# Designing a nanobody against a Rhodobacterales aldolase

The target is an aldolase from Rhodobacterales, possibly a single domain of it.

Target sequence: MTTFDEREAAFESKFAHDEKMQFIARMRRNRFMAVWASALKGETVEEAREYGKELVRTDLQNVSEDDVVEAVKGYLGDLADEAKIREKMVELLVEAKEQVMAEAEV

Starting nanobody: QLQLVESGGGLVQAGGSLRLSCTASGSFTMLGWFRQGPGKEREFVAVILTRYDYSYYVDSVKGRFTISRDNAKNTLYLQMNSLKSEDTAVYYCAASGGLGFKNAYWGKGTRVTVSS

Here is the predicted structure of the unmutated complex.
Amino acid sequence: MTTFDEREAAFESKFAHDEKMQFIARMRRNRFMAVWASALKGETVEEAREYGKELVRTDLQNVSEDDVVEAVKGYLGDLADEAKIREKMVELLVEAKEQVMAEAEV
Amino acid sequence: QLQLVESGGGLVQAGGSLRLSCTASGSFTMLGWFRQGPGKEREFVAVILTRYDYSYYVDSVKGRFTISRDNAKNTLYLQMNSLKSEDTAVYYCAASGGLGFKNAYWGKGTRVTVSS
Repeated sequence: MTTFDEREAAFESKFAHDEKMQFIARMRRNRFMAVWASALKGETVEEAREYGKELVRTDLQNVSEDDVVEAVKGYLGDLADEAKIREKMVELLVEAKEQVMAEAEV
Repeated sequence: QLQLVESGGGLVQAGGSLRLSCTASGSFTMLGWFRQGPGKEREFVAVILTRYDYSYYVDSVKGRFTISRDNAKNTLYLQMNSLKSEDTAVYYCAASGGLGFKNAYWGKGTRVTVSS
């Protein structure tokens, strides 16, 4: 925990040179976003999985994180504001990158 | 002049197979397939990262569709097996120099109709 900033810096340096890892982490982040959003709505695991597919489609059809943020904003309505959604986008990208890096080290 | 031209579409019975092709010469980061069914928005089907042996699929086609590339022929393929009526759509080839398809080059589409 005390090395969170060091771990993030190390992951960002490694990711700067690996387009495959960047893509995988971005798609993983979108699925994490869907799980978080579906939990706020009290949805099932299957509903979360279906929403994750929708977020991946949104991201792949567009290049901007703003499009994913706008989709989640519409999905959640009053359950979270844009600031919270953007905070989660950052937090869950870090988590996704860590998971992808751990998988590559197997 | 760079153009993406899809081929291989047609009428096929449910459970059948088709292979779509797309000639995509050039230096691209991502090549992919999208589709648009009757009355629906265009949806992602599959993508391949050109510098890696890595493909990603929408869950509804996993295990049934395979995206691949023949570098010698500059051809992108989509092998579609175990076709279902819900796979009926116009299929589009896309090529991107970035990490998404917003500013991608798009083909004109090839129609796939799956009958019962």

All structures and effects described here are computed predictions, plausible but untested by experiment.

## Design 1: F101V

Predicted binding is weaker with F101V in the nanobody. F101 makes a backbone-to-backbone hydrogen bond with target L60, whereas the valine variant cannot be placed reliably. Valine has the same backbone groups, so the side chain may help position them. The starting design remains the parent.

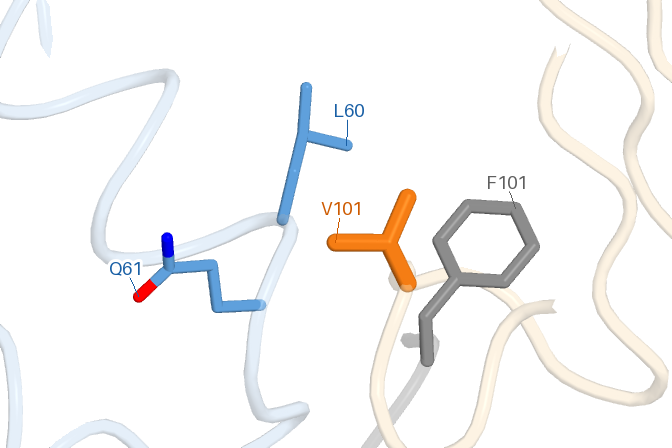
F101V beside target L60 and Q61, with the old side chain gray, the new one orange and target residues blue. Dashes in these pictures mark polar contacts in a single prediction; some don't hold up in repeat predictions, and the text doesn't count them.

## Design 2: M30I, G97S and K102G

Together, M30I, G97S and K102G are predicted to be neutral and are not kept. G102 trades lysine's packing against target N62 and V63 for a backbone hydrogen bond with N62. Meanwhile, binder positions 30 and 56 lose their packing against target F23, and position 97 still has no lasting contact. Gains and losses may cancel.

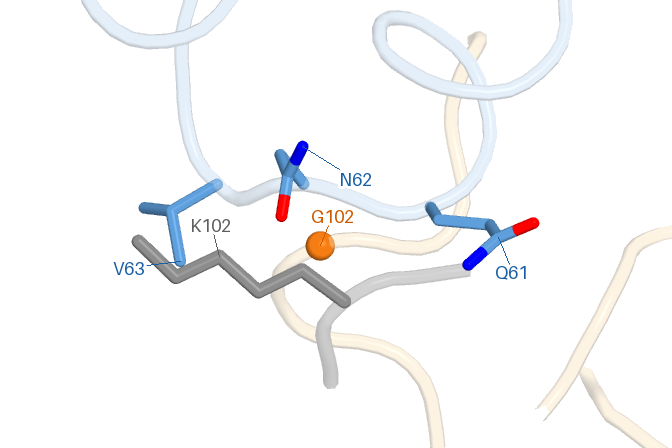
K102G near target Q61, N62 and V63.

## Design 3: Y54I, L99I and F101H

Combining Y54I, L99I and F101H is expected to reduce affinity. In the parent, Y54 rests against target K20, F23 and I24, while the backbones of L99 and F101 bond to target R26 and L60. The variant's placement is uncertain, and no substitution can be blamed individually.

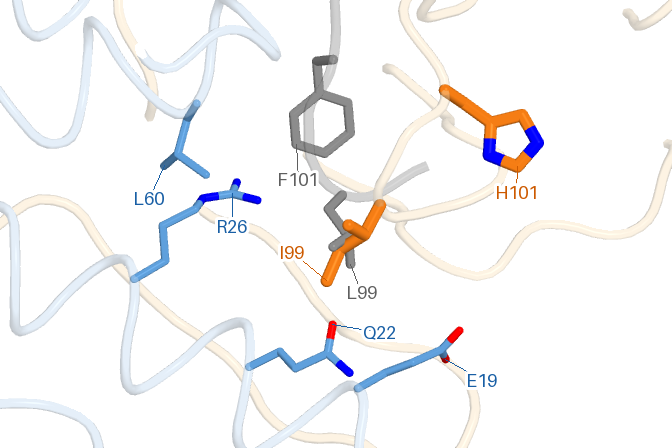
L99I and F101H overlaid on the parent's pose, with target E19, Q22, R26 and L60.

## Design 4: G100R

G100R is predicted to boost binding, and this design becomes the parent. Glycine only grazes target R26 and L60. Arginine forms salt bridges with target D59 and E65, hydrogen-bonds to that aspartate's backbone, and packs against target R26, S64 and E65. Reaching the acidic residues apparently outweighs sitting near the target's positive R26 and R29.

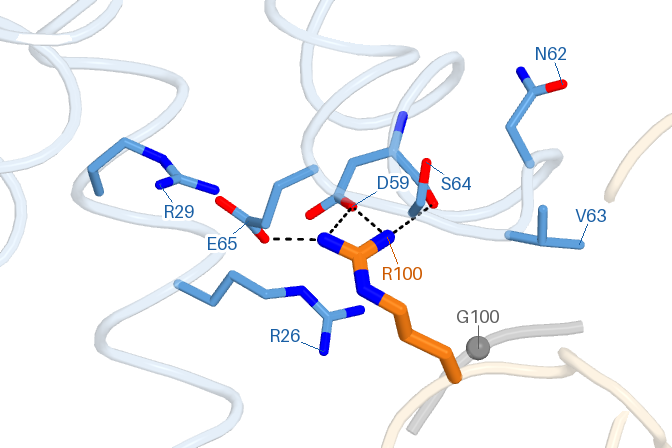
G100R among target R26, R29, D59, S64 and E65.

## Design 5: R100P

R100P is predicted to be damaging. Proline still touches target R26 but has no charge to pair with target D59 and E65, a likely reason for the decline. Binder K102 also loses contact with target V63.

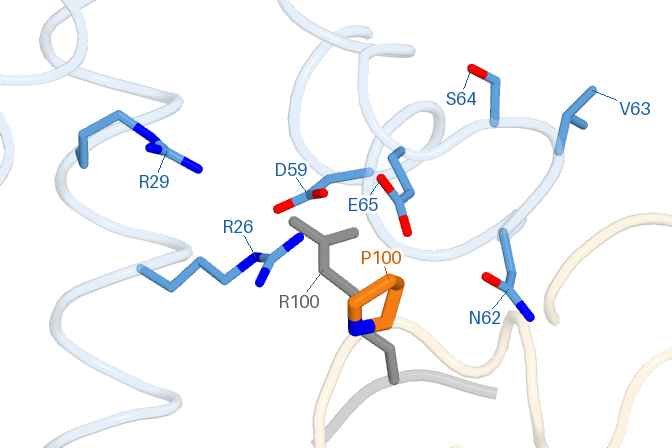
R100P with target R26, D59, V63 and E65.

## Design 6: K102G

On its own, K102G makes predicted binding much stronger and is carried forward. Lysine's packing against target V63 gives way to a backbone-to-backbone hydrogen bond with N62, and binder R100 gains contact with both residues. Glycine's flexibility may let the loops fit more closely. The neutral result in design 2 could reflect the accompanying substitutions or the absence of R100.

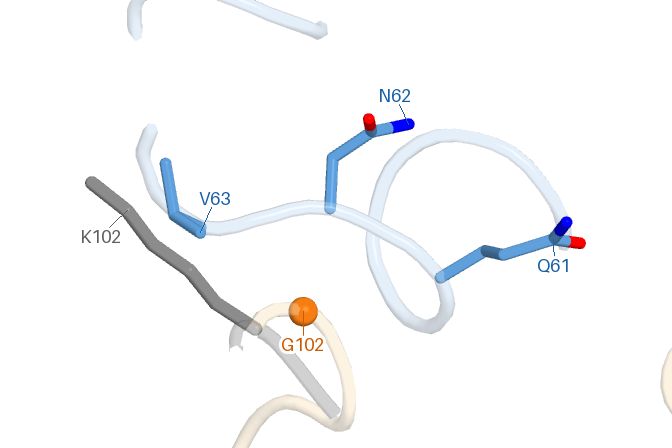
K102G near target Q61, N62 and V63, with the old binder overlaid on the new pose.

## Design 7: Y56G

Y56G is expected to reduce affinity sharply. The tyrosine lies against target F23 and M27, and without it the model finds no dependable binding arrangement. Glycine presumably leaves this hydrophobic patch uncovered.

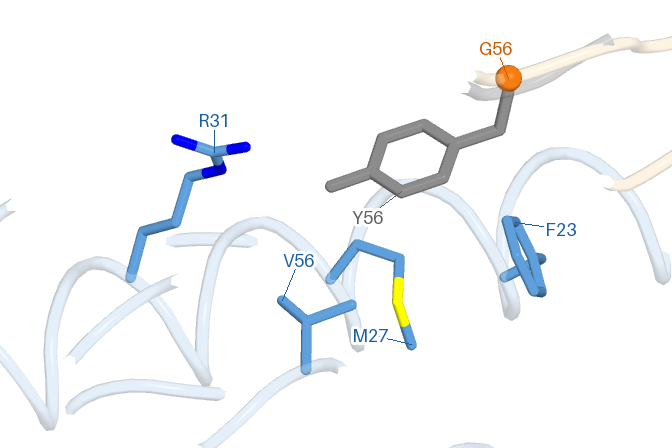
Y56G overlaid on the parent's pose, with target F23, M27, R31 and V56.

## Design 8: T29V, M30L and Y54F

The trio T29V, M30L and Y54F is predicted to diminish binding. Position 29 only brushes target E19 either way. L30 retains little of methionine's contact with target F23, while F54 keeps target K20 and I24 but loses F23. Poorer coverage of that ring may explain why such conservative changes are collectively costly.

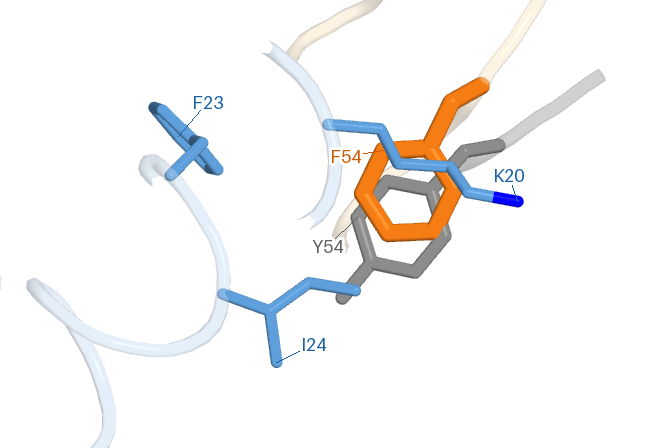
Y54F beside target K20, F23 and I24.

## Design 9: V47Y, Y52D and R100I

Predicted binding is far weaker with V47Y, Y52D and R100I. In the parent, V47 touches target F23, Y52 engages target E19 and K20, and R100 pairs with target D59 and E65. No reliable complex emerges for the variant, so crowding at F23, repulsion from E19 and lost salt bridges are only possible causes.

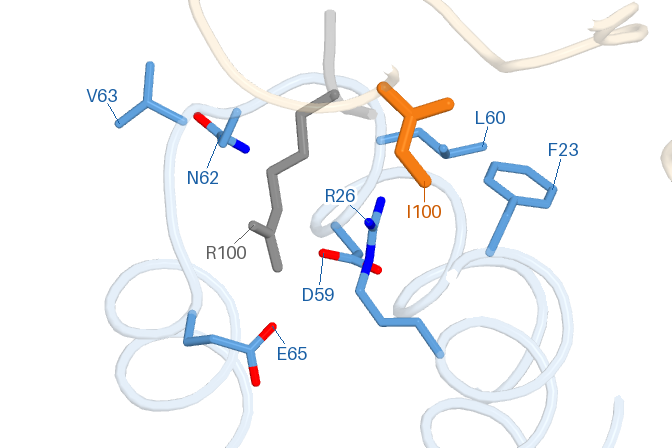
R100I overlaid on the parent's pose, with target R26, D59 and E65.

## Design 10: R100G

The reversion R100G is predicted to be highly deleterious. Arginine's salt bridges and packing give way to glancing contact with target R26 and L60. Binder Y52 and G102 also lose their hydrogen bonds to the backbones of target E19 and N62, although binder V58 gains contact with target K53. Arginine thus seems to support contacts beyond its own.

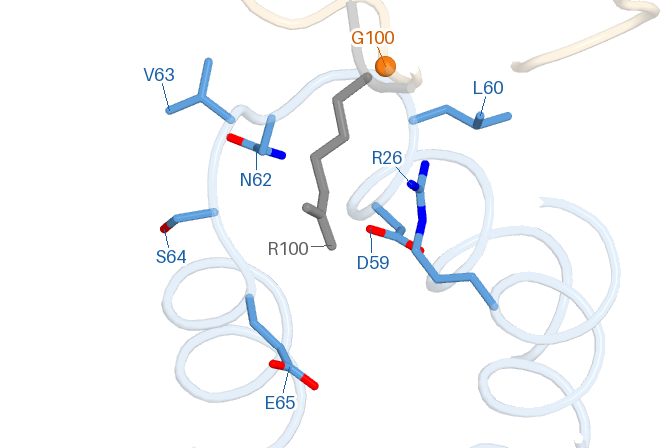
R100G with target R26, D59, L60, N62 and E65.

## Design 11: T50P, R51K and G97S

T50P, R51K and G97S together are expected to enhance affinity, and all pass into the parent. Their own contacts do not explain why: before and after, positions 50 and 97 have no stable target partner, and 51 only skims target E19. Nearby, binder Y52 gains packing against target D18 and a hydrogen bond to E19, while binder L49 loses target F23. A shift in loop shape is plausible, but no substitution can take sole credit.

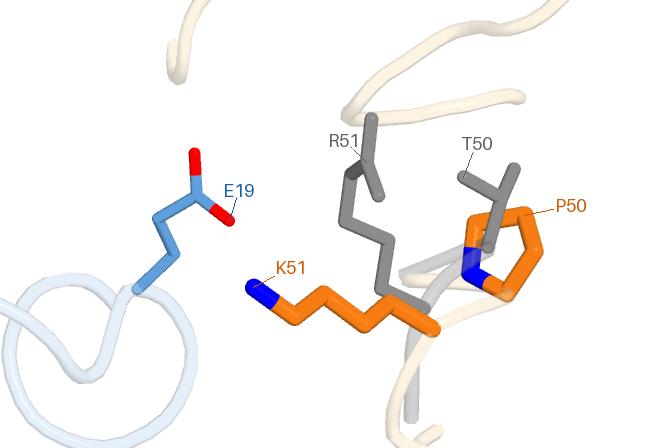
T50P and R51K near target E19.

## Design 12: R100T

With R100T, predicted binding is weaker. Threonine packs against target D59 and L60 but cannot reproduce arginine's salt bridges to D59 and E65. Binder L99 also exchanges its hydrogen bond to target R26 for contact with Q22.

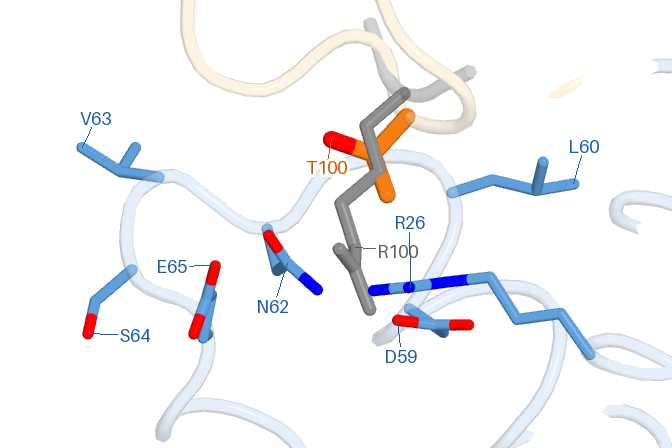
R100T with target R26, D59, L60 and E65.

## Design 13: Y52Q, G102D and N103D

The combination of Y52Q, G102D and N103D is predicted to be very damaging. Q52 keeps target K20 but loses tyrosine's contacts with D18 and E19. D102 touches target V63 instead of bonding to N62, and D103 loses a faint contact with V63. The salt bridge from binder E41 to target R57 also disappears, so the cost may be shared among several sites.

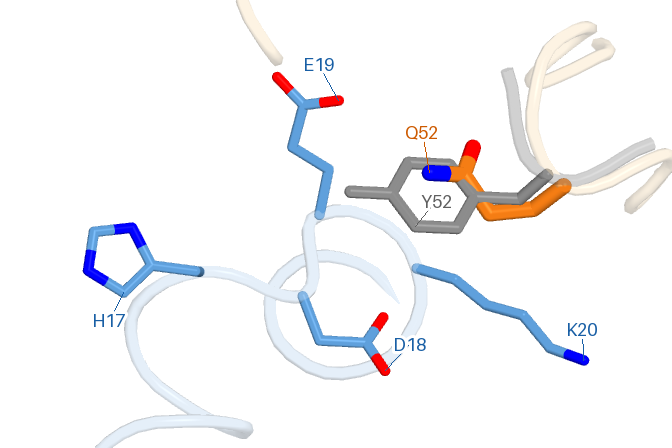
Y52Q beside target H17, D18, E19 and K20.

## Design 14: Y52W

Y52W is predicted to be tolerated, with binding about unchanged, and the parent keeps tyrosine. Tryptophan preserves the packing against target D18, E19 and K20 and a hydrogen bond to E19, though not the bond to its backbone. Binder L99 gains contact with target Q22. An aromatic ring bearing a hydrogen-bond donor seems to suit position 52.

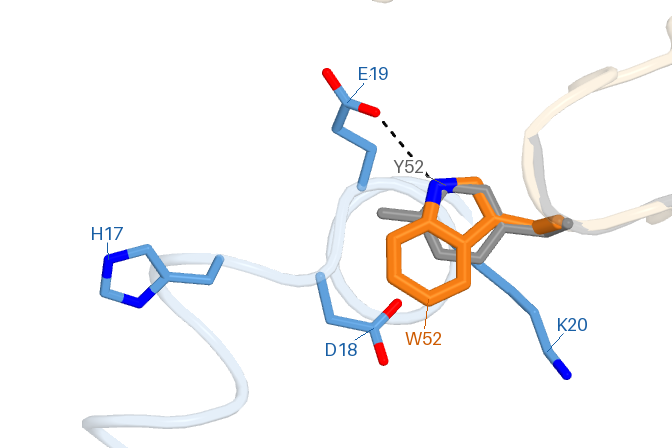
Y52W beside target H17, D18, E19 and K20.

## Design 15: Y52T, R100W and F101V

Y52T, R100W and F101V are predicted to diminish binding greatly. They remove the ring facing target D18 to K20, the charge paired with target D59 and E65, and the phenylalanine beside target L60. The variant has no trustworthy placement, so its contacts are unknown.

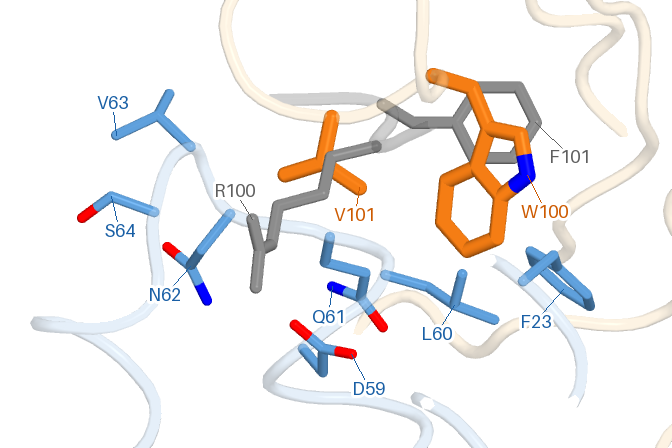
R100W and F101V overlaid on the parent's pose, with target F23 and D59 through S64.

## Design 16: F101T

A large drop in affinity is expected from F101T. Threonine still hydrogen-bonds to the backbone of target L60, but the backbone-to-backbone pairing is gone. Elsewhere, binder E41 loses target R57 and binder Y56 loses target M27. New contacts from binder L49 and L99 to target F23, and a salt bridge from binder D59 to target K53, apparently fail to compensate. Like valine, threonine branches close to the backbone, which may distort this loop.

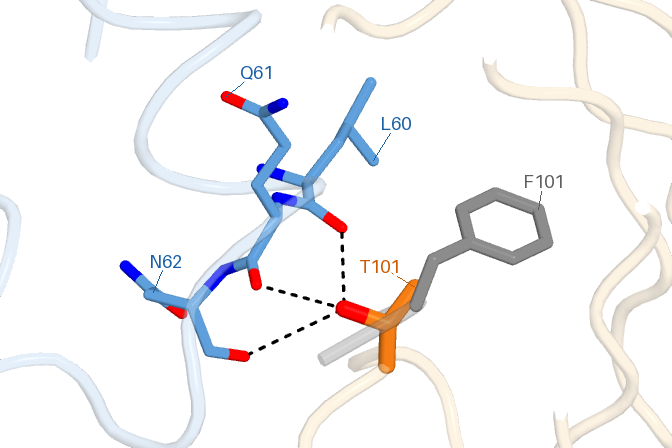
F101T near target L60, Q61 and N62.

## Design 17: V47L, Y54M and R100Y

Together, V47L, Y54M and R100Y are predicted to be strongly deleterious. Positions 47 and 54 keep their target partners. Y100 packs against target R26 and N62 to S64 but lacks arginine's bonds to D59 and E65, and binder Y52 loses target D18. The missing charge is a likely contributor, though it is not isolated here.

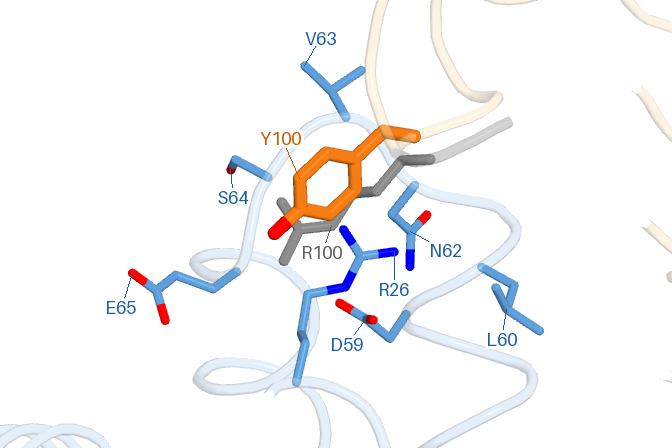
R100Y among target R26, D59 and N62 through E65.

## Design 18: Y54L

Y54L is expected to reduce affinity. Where tyrosine spans target K20, F23 and I24, leucine reaches only I24. Binder L49 shifts from target K20 to F23, and binder Y52 loses target D18 and its bond to the E19 backbone. Leucine may be too short to cover this stretch of helix.

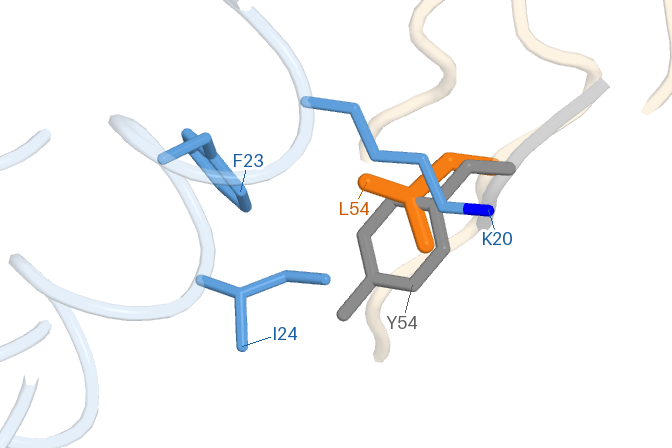
Y54L beside target K20, F23 and I24.

## Design 19: L31M

L31M is predicted to be neutral and is not adopted. Neither side chain makes lasting contact with the target. Binder L49 regains target F23, with no evident benefit.

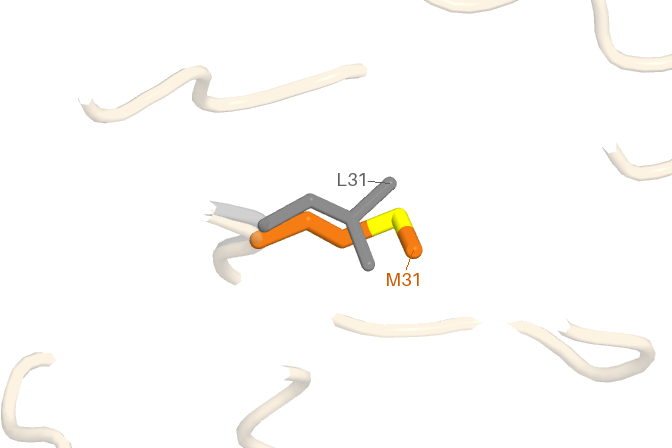
L31M, with no target residue close enough to draw.

## The final design: T50P, R51K, G97S, G100R and K102G

Design 11 is the best overall, with predicted binding much stronger than the starting nanobody's and a confidently modelled interface.

Final sequence: QLQLVESGGGLVQAGGSLRLSCTASGSFTMLGWFRQGPGKEREFVAVILPKYDYSYYVDSVKGRFTISRDNAKNTLYLQMNSLKSEDTAVYYCAASSGLRFGNAYWGKGTRVTVSS

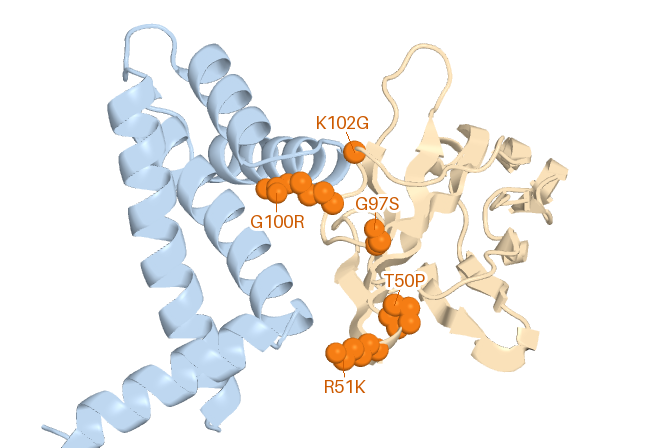
The final complex, with the target pale blue, the binder pale orange and side chains that differ from the start as orange spheres.

## What this target wants from a binder

The predictions favor arginine, phenylalanine and glycine at binder positions 100 to 102. R100 supplies a long, positive side chain that reaches target D59 and E65, while F101 and G102 pair their backbones with target L60 and N62. Every design that replaces R100 or F101 has weaker predicted binding.

Along the target helix around F23, the model favors broad aromatic coverage: tyrosine or tryptophan at binder position 52 against target D18 to K20, and tyrosines at 54 and 56 over target K20, F23, I24 and M27. Binder M30 and V47 add hydrophobic packing against F23. The final model also has salt bridges from binder E41 and D59 to target R57 and R31, respectively, though no substitution tests them directly.

The predictions argue against uncharged residues at binder position 100, valine or threonine at 101, a return to lysine at 102, and replacing the rings at 52, 54 or 56 with smaller, nonaromatic side chains, although the evidence at 52 comes only from combined substitutions.